# Minibinder design against a DUF5071 domain-containing protein

The target is a DUF5071 domain-containing protein from Bacillales.

Target sequence: MDVRELIPEHKSDFERIEKLKNRDIESIRPIIPELMQWLQDSNWPIAFDVREILLPFNKDLLPHIRYVLNTSDGEWKYFLLTDFVSQLPKETIAELEHELIQITSNPSESDKYSEVDEAAQHILNSLYG

Starting binder: SLEEKRKRVLENKEDLVEAASYKLEILEEAENPKEYNKLKEKKGKKGNISKVNLERKFMLLSEEEIEELAKESDEELSEFLKEVLEEKRKQ

Modelled complex:
């Protein structure tokens, strides 16, 4: 079965979530970008499960996280930082320090409106504390 | 400061109400990220603020201010604002 058929199709697609949880983790790797899209809103019913499926990829998530942080989607960036990046090991979070500092030092208007700068600062504080 | 943040919320109250109404609508309407992205793009900044961030902004208003907005709002937005009021009362 093509792993792309397991990309959730709607916000309550627990059937596909269950199938993803039963797959070998390396087989899921090609659809990481599509799964990251489901983290745009932490209120979606499957959001928690999607985060749990993705977190084990650890440092391999960094390019995907950086991609999101370079968008103008403040909501996605906010949830990504507060509910996803915050759960990574500190050594992995530390590799994002430059990006986090850029957000706190030079936030866009969208970043300020969606509190992305405050979310980034909270994560930085956790690294230094 | 909280005082400055509260002042901004009061100055932008109508825009925040509009953003909240729109967010509640698109959260109900969209079934997947592609649909959600299209709907968010139609409103720019107002479409890109989360329900949680909107809740936090309304929390800076007084209980009386939140109650007044809820009375002036349709059923769905009024329910959201009443949830904000309940959360504020826990503090």
């Amino acid at each position: 079965m093509d792993v792309r058929e397991l990309i959730p199709e709607h916000k309550s697609d627990f059937e596909r979530i269950e199938k993803l949880k039963n797959r070998d983790i390396e087989s899921i790797r090609p659809i990481i970008p599509e799964l990251m899209q489901w983290l745009q809103d932490s209120n979606w019913p499957i959001a928690f499960d999607v985060r749990e499926i993705l977190l084990p990829f650890n440092k391999d998530l960094l390019p995907h996280i950086r991609y999101v942080l370079n968008t103008s989607d403040g909501e996605w960036k906010y949830f990504l930082l507060t509910d996803f990046v915050s759960q990574l090991p500190k050594e992995t979070i530390a590799e994002l320090e430059h990006e986090l500092i850029q957000i706190t030092s030079n936030p866009s208007e969208s970043d300020k409106y969606s509190e992305v700068d405050e979310a980034a600062q909270h994560i930085l504080n956790s690294l230094y504390g | 400061s909280l005082e400055e943040k509260r002042k901004r919320v009061l100055e932008n109250k109508e825009d925040l109400v509009e953003a909240a109404s729109y967010k509640l609508e698109i959260l109900e309407e969209a079934e997947n990220p592609k649909e959600y992205n299209k709907l968010k793009e139609k409103k720019g900044k107002k479409g890109n603020i989360s329900k949680v961030n909107l809740e936090r902004k309304f929390m800076l208003l007084s209980e009386e201010e939140i109650e007044e907005l809820a009375k002036e709002s349709d059923e769905e937005l009024s329910e959201f604002l009443k949830e904000v009021l309940e959360e504020k009362r826990k503090q």

All structures here are models, and every effect on binding is computed from them rather than measured.

## The edge near target Y113 and S114

The first mutant carries N53Q in the binder's third helix, and computed binding goes down. Like asparagine, glutamine rests against target Y78, S114 and E115 and hydrogen-bonds to the S114 backbone. The longer amide finds no new partner, and the contacts do not explain the decline.

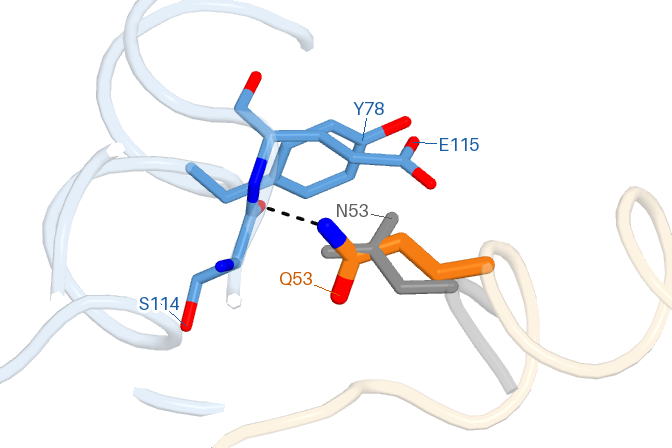
N53Q beside target Y78, S114 and E115, with the old side chain in gray, the new one in orange and target residues in blue. Each close-up shows one of several predicted models, with close polar atoms joined by dashes; the discussion ignores those that don't recur across predictions.

L16R, in the first helix, comes out far behind in the prediction. The leucine only grazes target Y113, yet with arginine the binder has no reliable placement on the target. A long, charged side chain may be hard to accommodate here.

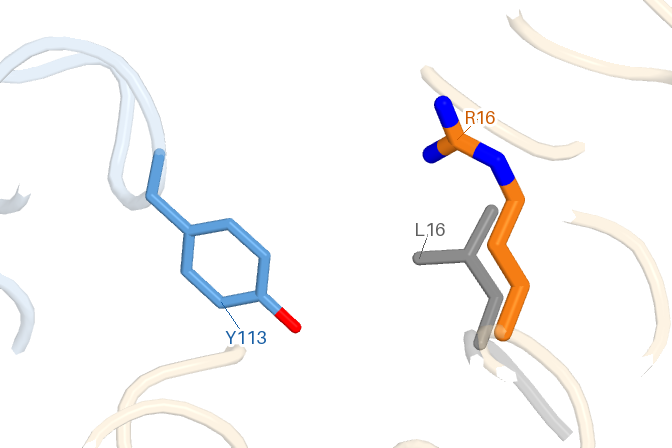
L16R near target Y113.

With L16A and L27D together, computed binding goes up. Alanine gives up the faint touch on target Y113. Aspartate keeps the backbone hydrogen bond from position 27 to target K11, although it brings a negative charge near target D41. Binder Y36 and N37 gain contacts with target Q40 and Q37, respectively, while binder P33 leaves target W44. This mutant cannot show which mutation helps, and both are carried forward in the working design.

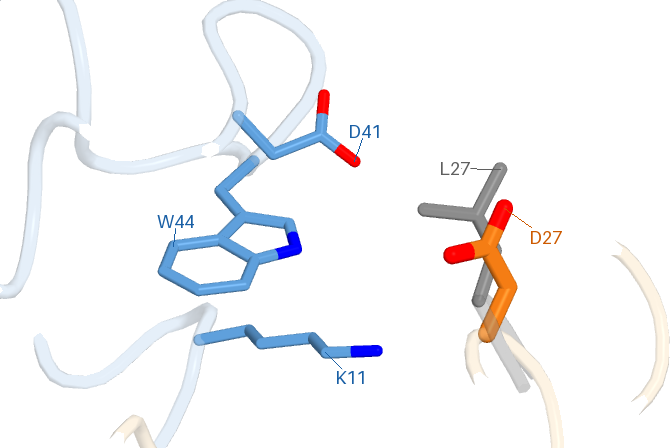
L27D with target K11, D41 and W44.

I49L, in the loop before the third helix, comes out behind in the prediction. Both isomers lie against target Y113, but with leucine, binder K57 loses its hydrogen bond to the Y113 backbone and binder N48 stops touching target D73. Isoleucine's branching close to the backbone may help set the shape of this loop.

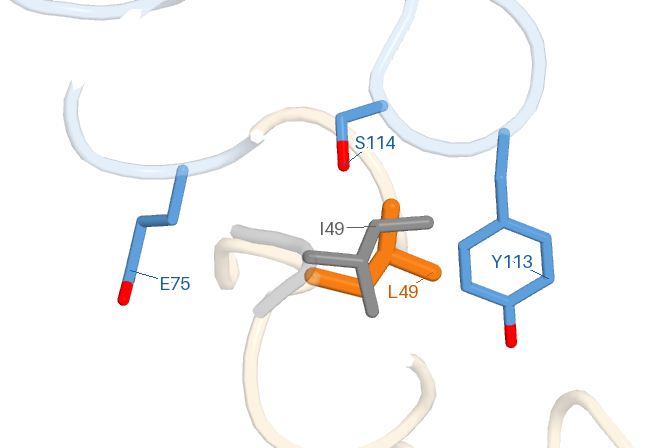
I49L with target E75, Y113 and S114.

Pairing A30L with K57R sends computed binding sharply down. Position 30 retains its backbone hydrogen bond to target K11, and arginine keeps the lysine's contacts with target Y113 while adding another hydrogen bond. However, target E75 loses its salt bridge with binder K23 and its contacts with binder Y36. Those losses may outweigh the new bond, though neither mutation can be singled out.

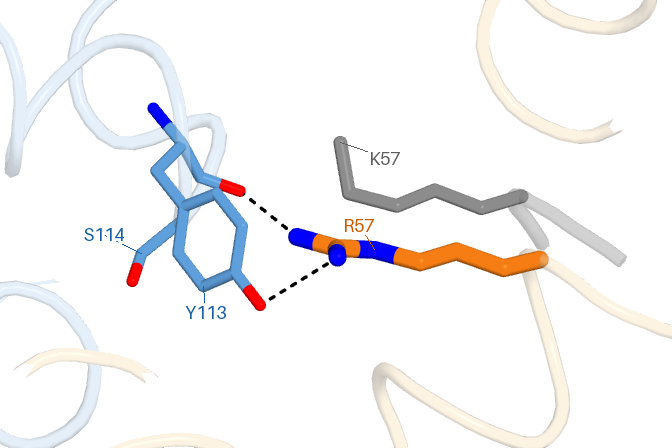
K57R beside target Y113 and S114.

## The acidic patches and the loop between them

The mutant combining Y36S and R56H falls far behind in the prediction, with no dependable binding arrangement. In the working design, Y36 of the second helix lies against target Q40, W44 and E75 and hydrogen-bonds to D41 and E75. Binder R56 hydrogen-bonds to target Y78 and forms a salt bridge with E115. Serine lacks the tyrosine's reach, and histidine is shorter than arginine and mostly neutral, so either could contribute.

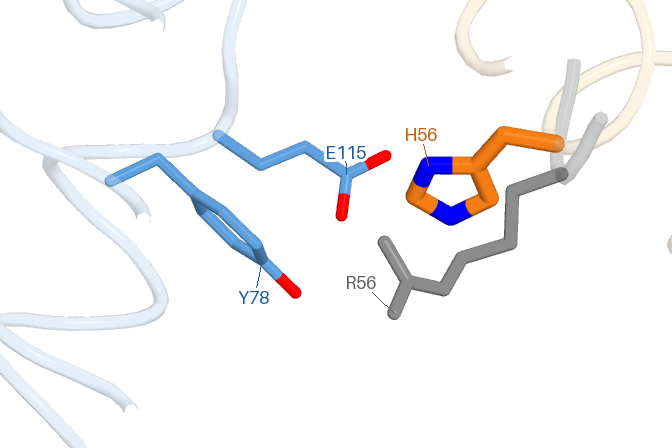
R56H with target Y78 and E115, the mutant overlaid on the working design's pose.

Computed binding goes down for Y36K with N53Q. The lysine forms salt bridges with target D41 and E75 and still touches W44, while the glutamine adds a hydrogen bond to the target S114 backbone. Meanwhile, binder N37 and K40 lose their hydrogen bonds to target Q40, and N37 also loses its bond to Q37. Because N53Q was unfavorable alone, the lysine's own effect remains uncertain.

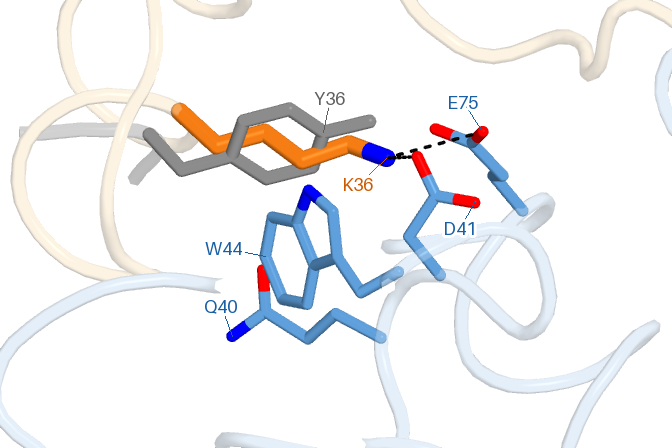
Y36K among target Q40, D41, W44 and E75.

Y36N with S50K comes out far behind in the prediction, and the model cannot place the binder with confidence. Asparagine replaces the ring that spanned target Q40, W44 and E75, and lysine replaces a small serine nestled against target E75 and F79. Its charge might suit E75 while its length does not fit, but the two mutations are not separated.

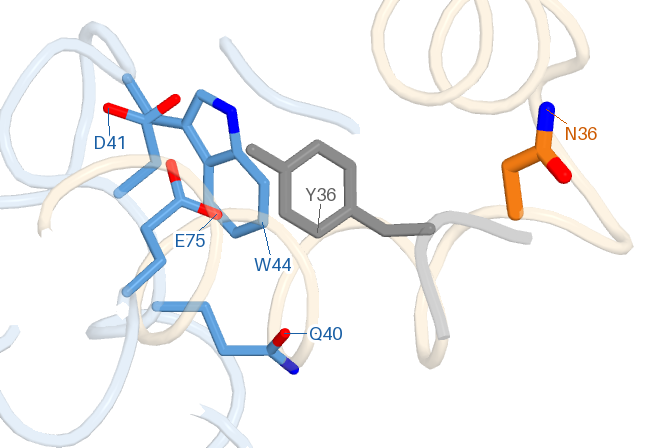
Y36N with target Q40, D41, W44 and E75, the mutant overlaid on the working design's pose.

When K45V and I49G are made together, computed binding drops steeply. Both original side chains press on target Y113, whereas valine just brushes target S110 and glycine scarcely reaches E75 and Y113. Binder N48 also loses its backbone hydrogen bonds to target E75 and S114, and binder K40 its salt bridge to E75. Less cover over the aromatic ring, along with glycine's flexibility, plausibly loosens the whole loop.

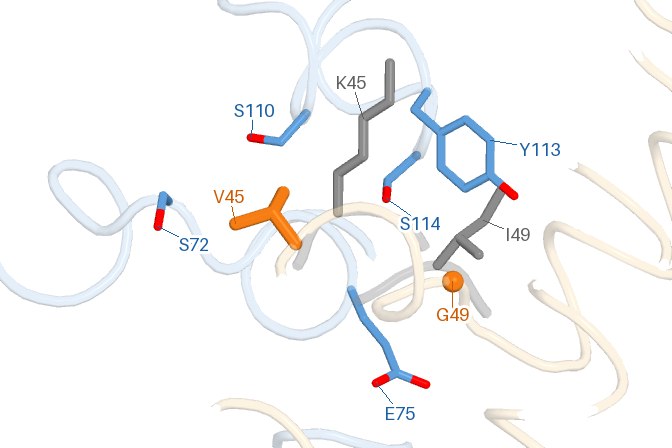
K45V and I49G with target S72, E75, S110, Y113 and S114.

N53D puts the binder far behind in the prediction. Aspartate still touches target S114, but it leaves Y78 and places a negative charge beside target E115. Binder N48 also loses its hydrogen bond to S114. Since the side chain barely changes size, charge repulsion is the likely cause.

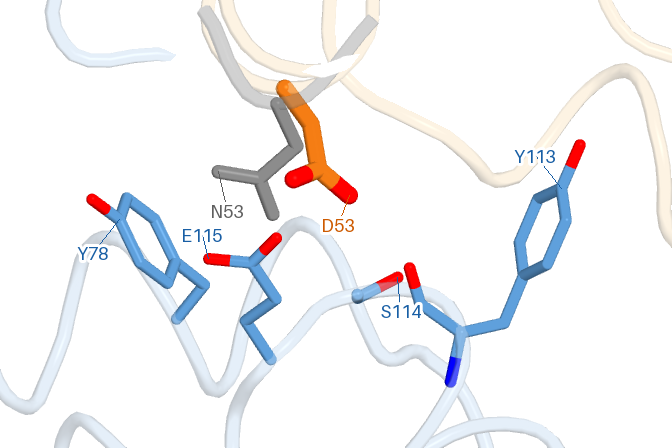
N53D with target Y78, Y113, S114 and E115.

With Y36A alone, computed binding goes up. Alanine gives up the tyrosine's hydrogen bonds to target D41 and E75 and touches only W44, which binder P33 now contacts again. Fewer contacts do not readily explain a gain, though removing the ring may let the second helix settle more comfortably. The result also suggests that losing tyrosine was not, in itself, what hurt the earlier pairs. Y36A joins the working design.

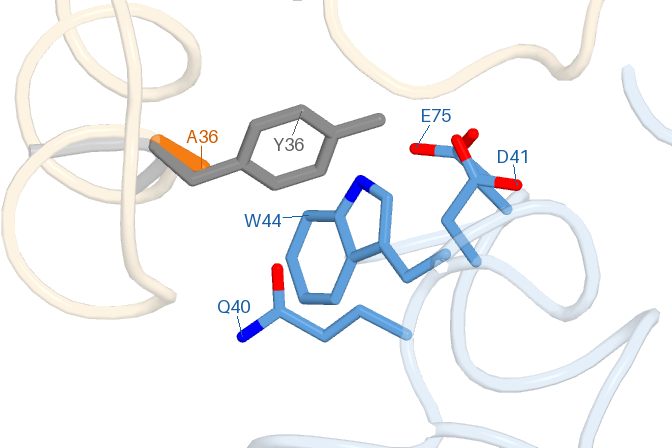
Y36A with target Q40, D41, W44 and E75.

## The first and third helices and the contact with target K11

The reversion A16L leaves computed binding about level. Leucine and alanine both make only glancing contact with target Y113 in this background, and binder N53 picks up a hydrogen bond to the target S114 backbone. Position 16 appears to accept either nonpolar residue, and the working design keeps alanine.

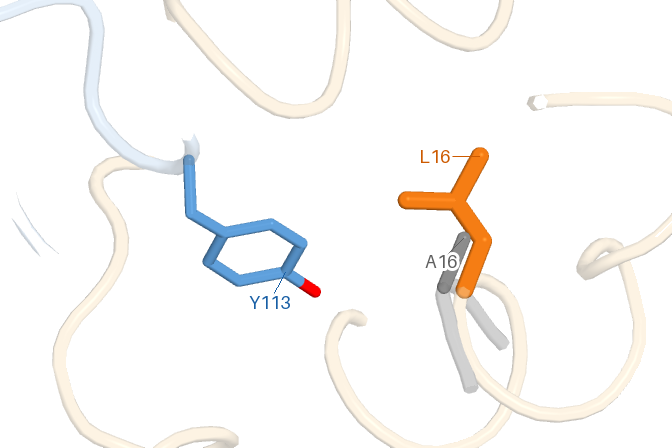
A16L near target Y113.

Reverting the other early mutation, D27L, brings computed binding down heavily. The aspartate bonded to target K11 through its backbone, and with leucine no trustworthy pose emerges, even though the charge clash with target D41 is removed. Together with the previous mutant, this points to L27D as the source of the earlier gain. Attraction to target K11 is possible, but no salt bridge is seen. The starting binder did dock with leucine here, so the penalty probably depends on the surrounding sequence.

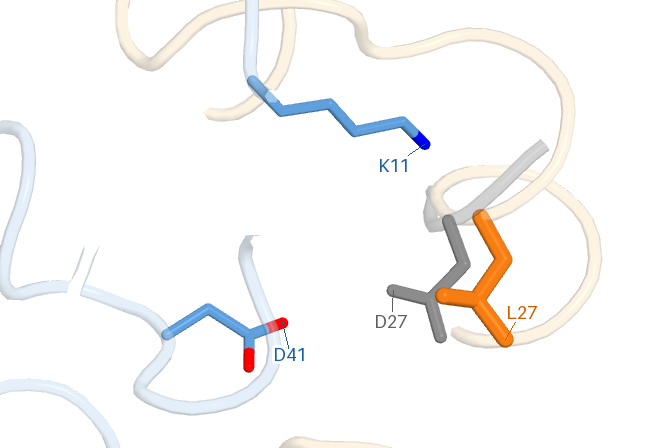
D27L with target K11 and D41.

R56M with K57I lands far behind in the prediction. Arginine's bonds to target Y78 and E115 vanish, as do lysine's contacts with Y113, and neither replacement holds a lasting contact. The binder shifts position, and its K23 loses the salt bridge to target E75. These two long, basic residues seem to anchor the third helix, although their separate shares are unknown.

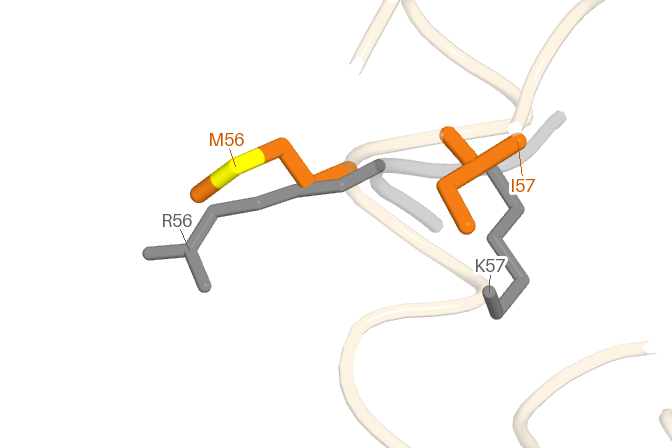
R56M and K57I, with the working design overlaid on the mutant's pose and no target residue near enough to draw.

For D27L with K57Y, computed binding again goes far down, and the binder's placement is uncertain. The mutations replace the aspartate next to target K11 and the lysine that lay along target Y113. D27L alone has a similar effect, so this mutant says little about tyrosine at position 57.

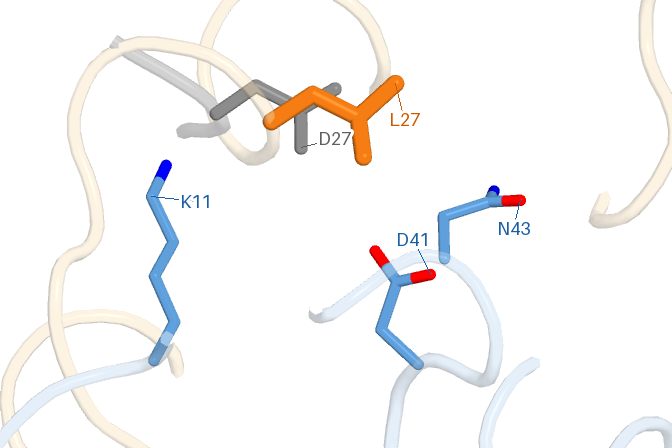
D27L with target K11, D41 and N43.

K23Y with E31Y comes out far behind in the prediction. Binder K23 formed salt bridges with target D41 and E75, and the uncharged tyrosine keeps no consistent contact. At position 31, a backbone-to-backbone hydrogen bond with target K11 gives way to light touches on K11 and W38. Binder D27 and A30 lose their bonds to K11 as well. Both the lost charge pairing and the disturbed loop could account for the drop.

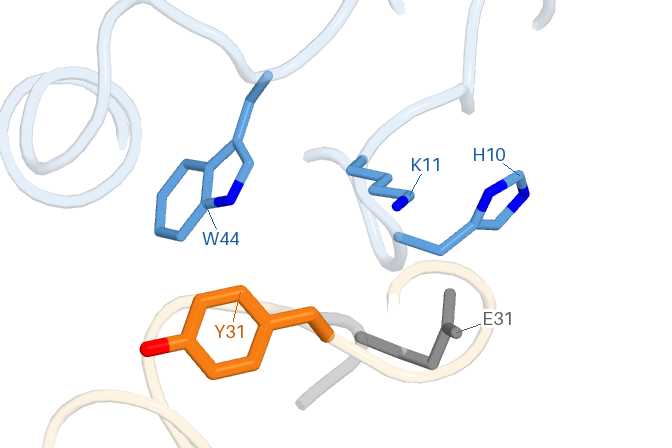
E31Y with target H10, K11 and W44.

## What the target wants from a binder

The best design carries L16A, L27D and Y36A. It comes out ahead of the starting binder in the prediction, with a confidently modelled interface.

Final binder: SLEEKRKRVLENKEDAVEAASYKLEIDEEAENPKEANKLKEKKGKKGNISKVNLERKFMLLSEEEIEELAKESDEELSEFLKEVLEEKRKQ

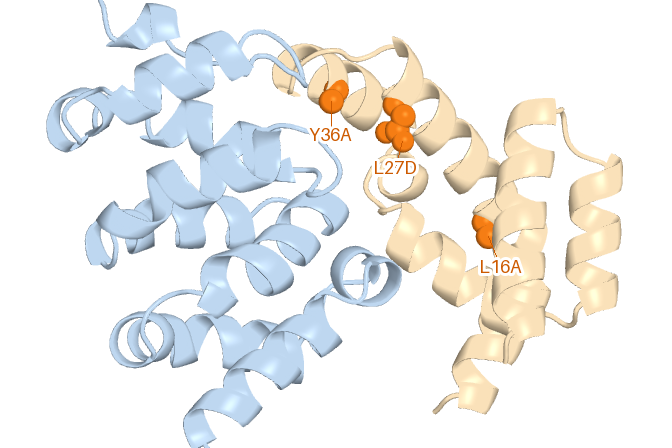
The final complex, with the target in pale blue, the binder in pale orange and the side chains that differ from the start as orange spheres.

The predictions favor basic side chains facing the target's acidic residues. Binder K23 pairs with D41 and E75, binder K40 with D73 and E75, binder R56 with E115, and binder K5 with E118. K5 and K40 were never mutated, and K23 and R56 changed only in pairs, so this advice rests partly on the modelled contacts.

Around target Y113, the predictions favor keeping binder K45, I49 and K57 against the ring, with isoleucine preferred to leucine at 49. Binder N48 ties the loop to target E75 and S114, and the small S50 fits against E75 and F79. Position 53 does best with a short, neutral amide.

On the other side, target K11 is held by backbone hydrogen bonds from binder positions 27, 30 and 31, with aspartate favored over leucine at 27. Binder P33 lies against target Q37, W38 and W44, and a small alanine at 36 is preferred to tyrosine beside W44.

The predictions argue against arginine at 16, a negative charge at 53, and trimming the side chains that cover target Y113. Extra hydrogen bonds or salt bridges are also a poor guide on their own, since several mutants gain them while losing neighboring contacts and computed binding.